Student: How does this starting nanobody sit on its target, an EthD domain-containing protein from Elsinoe australis?

Target: MSDGKFSIQVLYPASAAPTFNMDYYINVHVKKATDAFKDAGILSCIVSQLDPSSGYCVSTMMIFESKEAVEKNMSGPVAEELRNDVPNFSSEEPISLAGGVVSML

Nanobody: QVQLQESGGGLVQAGGSLRLSCAASGRGFSKYVMGWFRQAPGKEREFVATVDSNGGIIVYADFVKGRFTLSRDNAKNMVYLQMNSLKPEDTAVYYCGAAFFWFLPDSPKLYAYWGQGTQVTVSS

The two are predicted to dock like this:
């Protein structure tokens, strides 16, 4: 049973790859996000470096305990800081996908 | 932060048209997701339409059925909702909202900033 968990996937276009700062992304940006959300319903965060032939170079998958946790955390002041931080590591804006988790193994 | 002001509401007969505008002031309009919601008396705010920060993706509520067209002009810090073929059930206060991310664009809880609303009244 999904039990109401909710996933977010953030994808950075392949065109961002030449200058994407992965060390900053992981150690500053993602760390800031996971530190802020760890007591607010984030369950996991996986960063993958993708083959750019897919059209994207970096994927971040987050699982939250509920849709409500996403709504609360992504409308607050830390979320605005994270939104504004993108130019520090990526030349391109990411796209976002979201949905209810239907199965986890 | 951004401040939002809606305009263009009014009284119109069924079948008529109105164009709503949302003017944004403050910093960063071009980075926000922008949406229109509406609220009839005694009801919760209802999703109408939303557009991503660069205008590339637009989502409409099912009840719109091609009658409304959402657009944004990042150079003028404006969002527009063209409303055609209006029906009495479209009567509501219409609100413009701004969100930081395109995660749940139809959820009012994702929107951090709101305008004061503009009344649309459709007579039968």
């Amino acid at each position: 049973m999904s039990d109401g968990k909710f996933s977010i996937q953030v994808l950075y276009p392949a065109s961002a790859a030449p200058t994407f700062n992965m060390d900053y992304y992981i150690n500053v940006h993602v760390k800031k996000a996971t530190d802020a959300f760890k007591d607010a319903g984030i369950l996991s965060c996986i960063v993958s470096q993708l083959d750019p032939s897919s059209g994207y170079c970096v994927s971040t998958m987050m699982i939250f305990e509920s849709k409500e946790a996403v709504e609360k955390n992504m409308s607050g002041p830390v979320a605005e800081e994270l939104r504004n931080d993108v130019p520090n590591f990526s030349s391109e804006e990411p796209i976002s996908l979201a949905g209810g988790v239907v199965s986890m193994l | 932060q951004v401040q939002l002001q809606e305009s263009g509401g009014g009284l119109v007969q069924a079948g008529g048209s109105l164009r709503l505008s949302c003017a944004a002031s403050g910093r960063g309009f071009s980075k926000y997701v922008m949406g229109w919601f509406r609220q009839a008396p005694g009801k919760e705010r209802e999703f109408v339409a939303t557009v991503d920060s660069n205008g590339g993706i637009i989502v409409y509520a099912d009840f719109v059925k091609g009658r409304f067209t959402l657009s944004r002009d990042n150079a003028k810090n404006m969002v527009y909702l063209q409303m055609n073929s209006l029906k009495p059930e479209d009567t509501a206060v219409y609100y413009c909202g701004a969100a930081f991310f395109w995660f749940l664009p139809d959820s009012p809880k994702l929107y951090a900033y709101w305008g004061q609303g503009t009344q649309v009244t459709v007579s039968s």

Tutor: The structures and binding changes here are all computed, not measured in a lab, and numbering runs sequentially along each chain. The binder's CDR3 loop makes most contacts: Phe100 and Phe101 lie against the target's helical surface around Ala79 and Arg83, while Phe103 reaches its strand residues Ile8, Val10 and Ser96. The binder's Tyr32 and Tyr113 hydrogen-bond to target Glu80, and its Ser107 to target Glu71.

Student: Should I prioritize lysine in place of Phe100 with aspartate in place of Ala112?

Tutor: No, predicted binding falls sharply. Phe100 covers the target's Ser75, Ala79, Glu80 and Arg83, while Ala112 only grazes Ser75. The mutant has no reliable pose, perhaps because charge replaces a nonpolar contact.

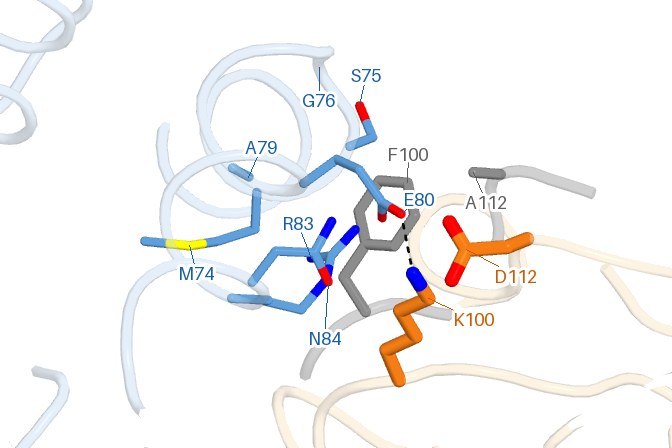
Lys100 and Asp112 near target Ser75, Glu80 and Arg83, with old side chains gray, new ones orange and target residues blue. Here and below, any dashes link polar atoms that lie close in one sampled model; the text follows the consensus of the predictions, so the two can differ.

Student: What's the verdict on glutamate in place of Leu104 with leucine in place of Lys109?

Tutor: Unfavorable: much weaker predicted binding, with no dependable placement. Leu104 rests on the target's Phe6 and Lys67, and Lys109 on its Glu71. Putting acid beside an aromatic ring and removing a positive charge beside Glu71 could both hurt.

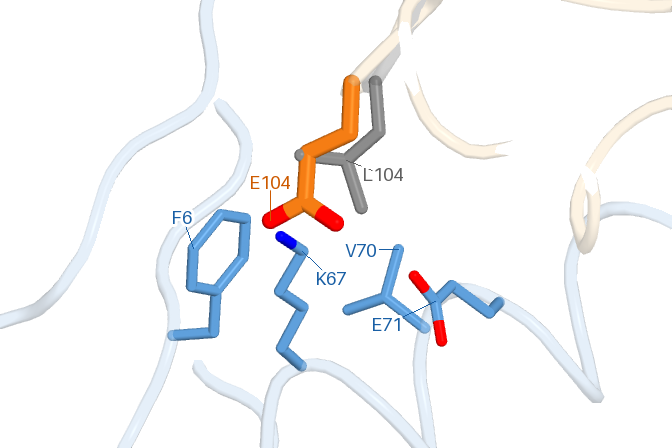
Glu104 near target Phe6 and Lys67, with the mutant overlaid on the earlier pose.

Student: Is glycine in place of Ser53 with isoleucine in place of Leu110 a gain-of-binding mutant?

Tutor: Yes, it is predicted to gain, and becomes the running best. Position 53, in CDR2, makes no lasting contact either way. Ile110 keeps leucine's contact with target Glu71 but loses Met74, while binder Leu104 picks up target Val70. These small shifts don't clearly explain the gain.

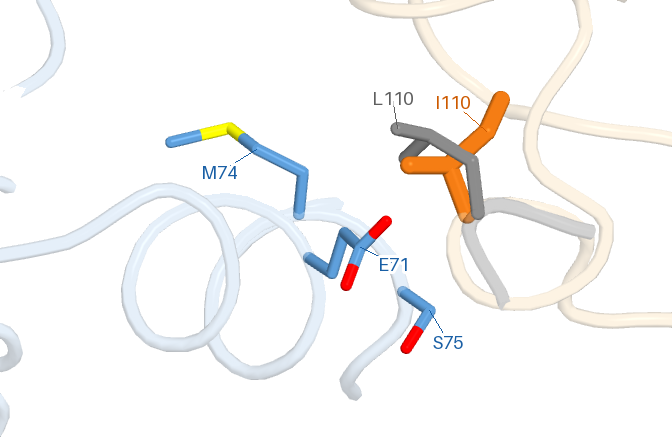
Isoleucine in place of Leu110, near target Glu71 and Met74.

Student: Will methionine in place of Tyr32 with asparagine in place of Ser107 bind worse?

Tutor: Yes, far worse in the prediction. Asn107 preserves the hydrogen bond to target Glu71, but Met32, lacking a hydroxyl, loses the one to Glu80 and merely brushes Arg83. Binder Phe101 also leaves target Met74. New bonds elsewhere, including a salt bridge from binder Lys109 to Glu71, apparently don't compensate.

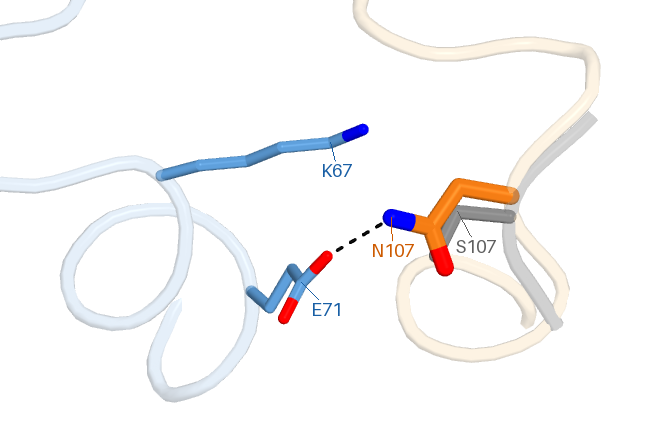
Asparagine in place of Ser107, near target Lys67 and Glu71.

Student: Should I worry about lysine in place of both Phe100 and Trp102?

Tutor: Yes, binding is predicted to worsen greatly, and no convincing pose emerges. Trp102 only skims target Ser96, so I suspect the loss of Phe100's broad contact, though tryptophan might also support the loop's shape.

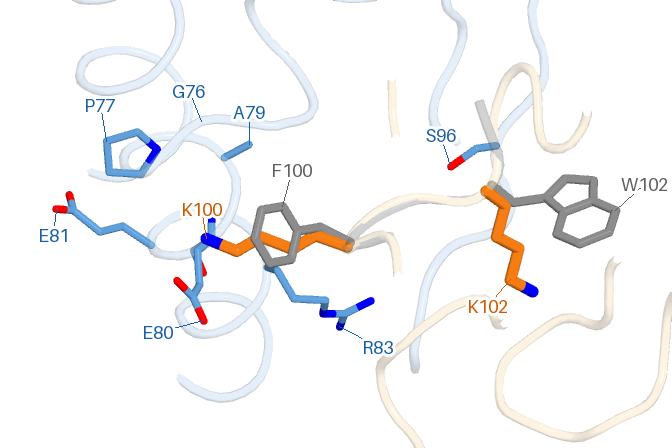
Lys100 and Lys102 near target Glu80, Arg83 and Ser96, with the mutant overlaid on the earlier pose.

Student: Is isoleucine in place of Phe101 with methionine in place of Ile110 worth prioritizing?

Tutor: No, expected binding drops steeply and the pose becomes uncertain. Phe101 spans the target's Met74, Ala79, Leu82 and Arg83, and Ile110 touches its Glu71. A shorter, branched side chain at 101 may not fill that largely nonpolar patch.

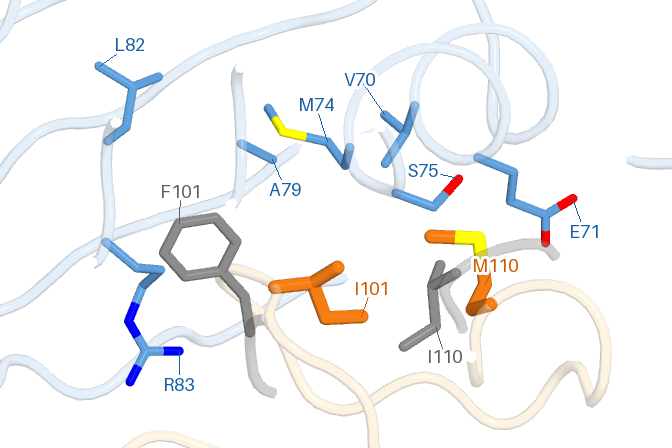
Ile101 and Met110 near target Glu71, Met74 and Leu82.

Student: What's the verdict on isoleucine in place of both Tyr32 and Phe100?

Tutor: Strongly unfavorable for predicted binding, with no trustworthy pose. Both original rings meet target Glu80, and isoleucine cannot supply Tyr32's hydrogen bond. This pair can't tell us whether either replacement is tolerable alone.

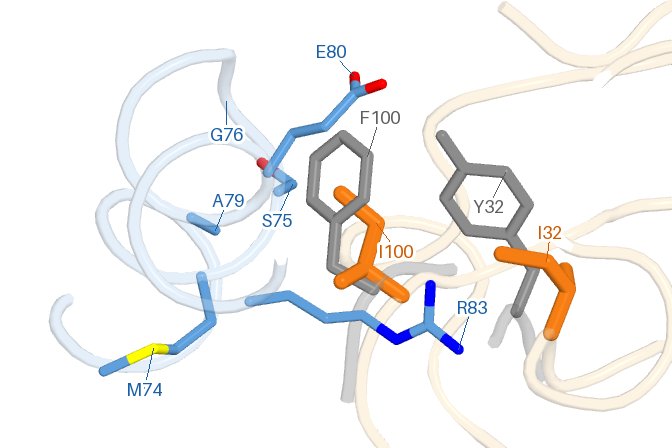
Ile32 and Ile100 near target Ala79, Glu80 and Arg83.

Student: Does aspartate in place of Lys31 with lysine in place of Phe100 gain binding?

Tutor: No, it loses heavily in the prediction and finds no settled position. Lys31, in CDR1, lies against target Arg83, which aspartate might be expected to attract. But every mutant so far with Lys100 fares this way, suggesting that lysine suits that spot poorly.

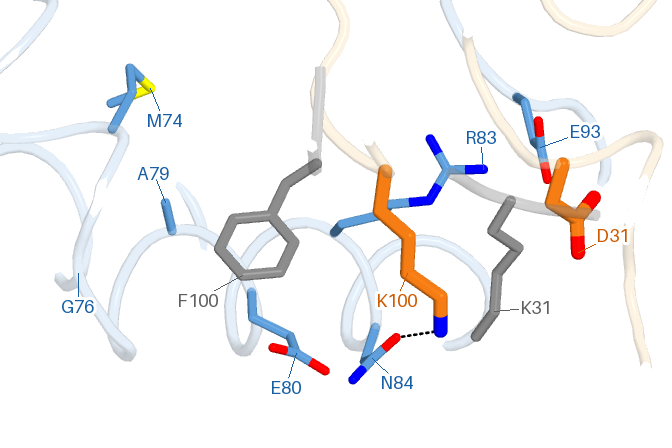
Asp31 and Lys100 near target Glu80, Arg83 and Glu93.

Student: Will glutamine in place of Lys31 with tyrosine in place of Phe100 bind worse?

Tutor: Yes, much worse, as modelled. Tyr100 keeps phenylalanine's contacts, and both new residues form backbone hydrogen bonds with target Arg83. However, Lys31's packing there disappears, and binder Tyr32 and Tyr113 both lose their bonds to target Glu80, which may be the greater cost.

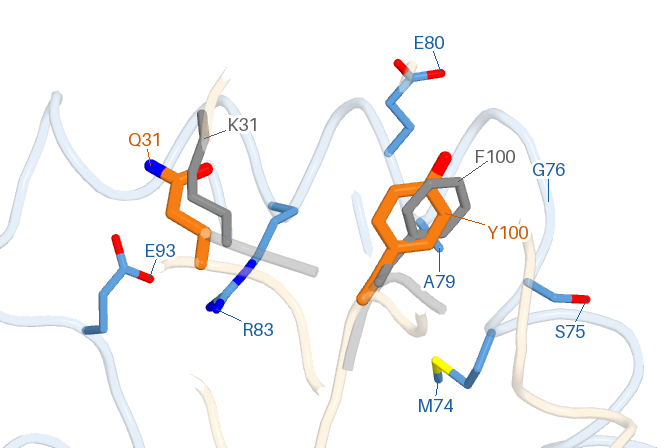
Gln31 and Tyr100 near target Glu80 and Arg83.

Student: Should I worry about leucine in place of Phe100 with valine in place of Leu104?

Tutor: Yes, predicted binding is far weaker, without a credible pose. Both stay nonpolar but shrink, possibly loosening the fit of position 100 around target Ala79 and of 104 against target Phe6, Lys67 and Val70.

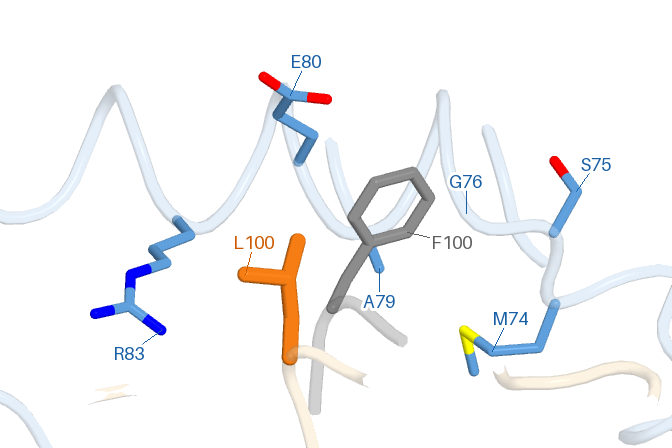
Leucine in place of Phe100, near target Ser75, Ala79 and Arg83.

Student: Should I prioritize arginine in place of Ile57 with isoleucine in place of Phe103?

Tutor: Yes, predicted binding rises, making this the running best. Ile57 has no stable contact, whereas the longer Arg57 hydrogen-bonds to the backbone of target Ser96. Ile103 gives up target Val10 but retains Ile8, Met74 and Ser96, and binder Tyr113 now leans on target Glu80. Either replacement could be responsible.

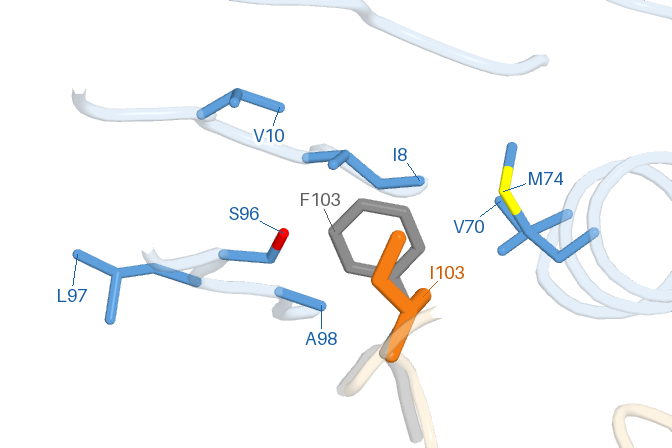
Isoleucine in place of Phe103, near target Ile8, Val10 and Met74.

Student: What's the verdict on arginine in place of Lys31 with phenylalanine in place of Leu104?

Tutor: Unfavorable: weaker predicted binding. Phe104 keeps leucine's contacts and adds target Ala98. Arg31 still touches target Arg83 and gains a hydrogen bond to Asn84, but brings its positive charge close to Arg83's. That repulsion may outweigh the additions.

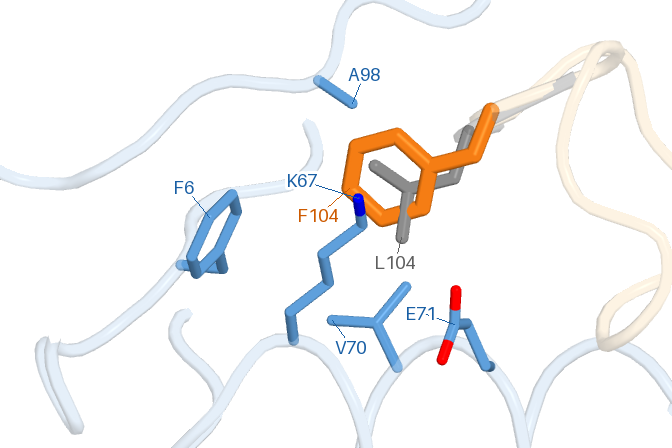
Phenylalanine in place of Leu104, near target Phe6, Val70 and Ala98.

Student: Is glycine in place of Tyr32 with threonine in place of Phe100 a gain-of-binding mutant?

Tutor: No, it is predicted to lose binding. Glycine gives up Tyr32's hold on target Glu80 and Arg83. The small Thr100 adds a backbone bond to Arg83 but no longer reaches Ser75, and binder Phe101 slips off target Leu82. Less of the helical surface is covered, which probably matters.

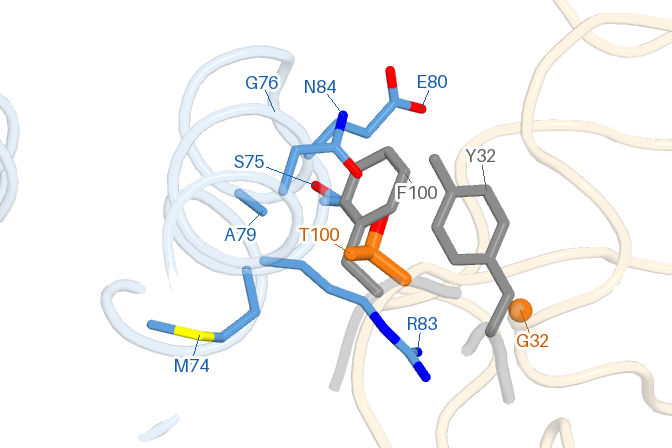
Gly32 and Thr100 near target Ser75, Glu80 and Arg83.

Student: Will methionine in place of Ile103 with alanine in place of Ser107 bind worse?

Tutor: Yes, worse by prediction. Met103 keeps target Ile8 and Met74 but loses Ser96, and alanine has no hydroxyl to continue Ser107's bond to target Glu71. Binder contacts with target Leu82 and Val70 also go, suggesting a looser loop.

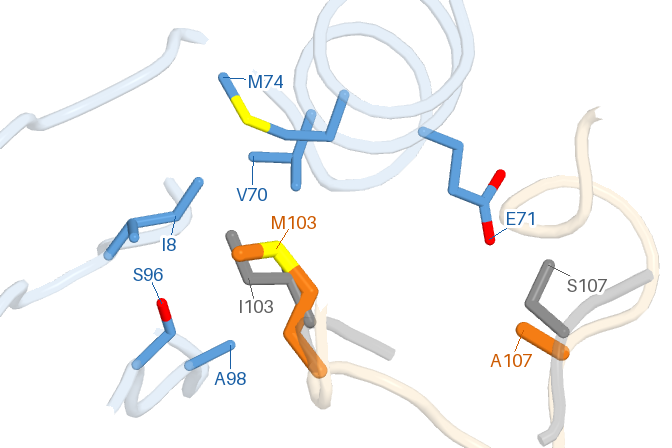
Met103 and Ala107 near target Ile8, Glu71 and Ser96.

Student: Should I worry about isoleucine in place of Phe100 with tyrosine in place of Phe101?

Tutor: No, predicted binding improves, and this becomes the running best. Ile100 touches the same target residues as phenylalanine, so a ring isn't essential there. Tyr101 loses target Leu82 but keeps Met74, Ala79 and Arg83, adding hydrogen bonds to the backbone of the last two, a plausible source of the gain. Ile100's earlier poor showing may reflect the accompanying loss of Tyr32.

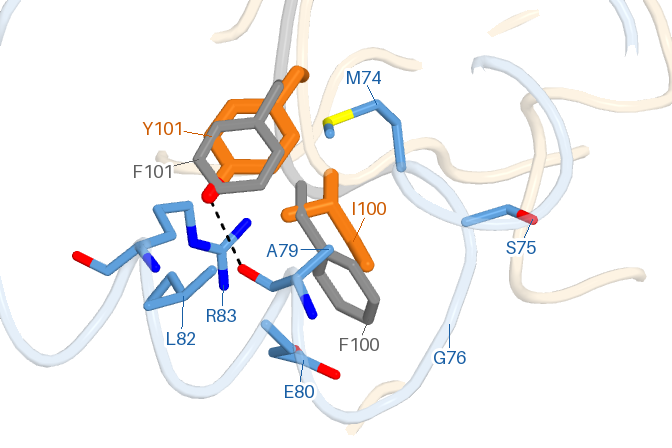
Ile100 and Tyr101 near target Met74, Ala79 and Arg83.

Student: Should I prioritize aspartate in place of Tyr101 with glutamate in place of Trp102?

Tutor: No, predicted binding falls a long way. Both acids hydrogen-bond to target Ser96, which Trp102 only grazes, but Tyr101's packing and backbone bonds vanish, and binder Ile100 leaves target Ser75. Small polar contacts seem a poor exchange for that ring.

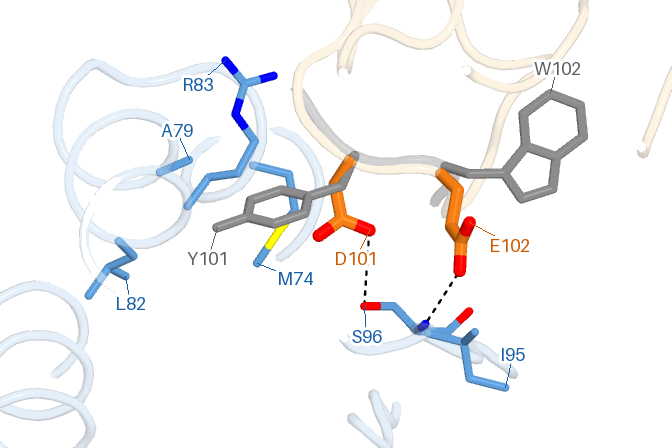
Asp101 and Glu102 near target Met74, Arg83 and Ser96.

Student: Which design comes out best overall?

Tutor: The one carrying Gly53, Arg57, Ile100, Tyr101, Ile103 and Ile110. Its modelled interface is confident, and its predicted binding is far better than the start's.

Final sequence: QVQLQESGGGLVQAGGSLRLSCAASGRGFSKYVMGWFRQAPGKEREFVATVDGNGGRIVYADFVKGRFTLSRDNAKNMVYLQMNSLKPEDTAVYYCGAAIYWILPDSPKIYAYWGQGTQVTVSS

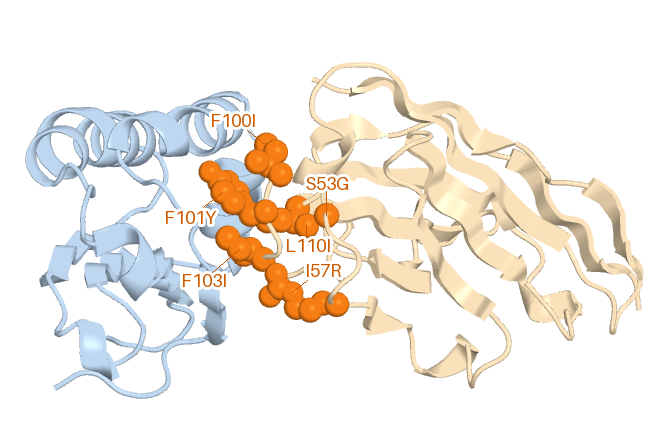
The final complex, with the target pale blue, the binder pale orange and side chains differing from the start as orange spheres.

Student: What does this target want from a binder?

Tutor: The predictions favor nonpolar CDR3 contacts edged by hydrogen bonds, though paired replacements leave individual credit uncertain. Binder position 100 suits isoleucine or phenylalanine over target Ala79, and 101 an aromatic ring by Met74, with tyrosine also bonding to the backbone. Isoleucine at 103 and leucine at 104 cover target Ile8 and Phe6. Keep Tyr32 and Tyr113 for target Glu80, Lys31 for Arg83 and Glu93, and Ser107, Lys109 and Ile110 for Glu71. Arg57 is less certain, since its bond isn't among the final contacts.

The predictions disfavor mutants that put charge at binder positions 100 to 102 or 104, remove Tyr32, or bring arginine at 31 close to target Arg83. They also caution against trading established packing or the Glu80 bonds for new hydrogen bonds elsewhere.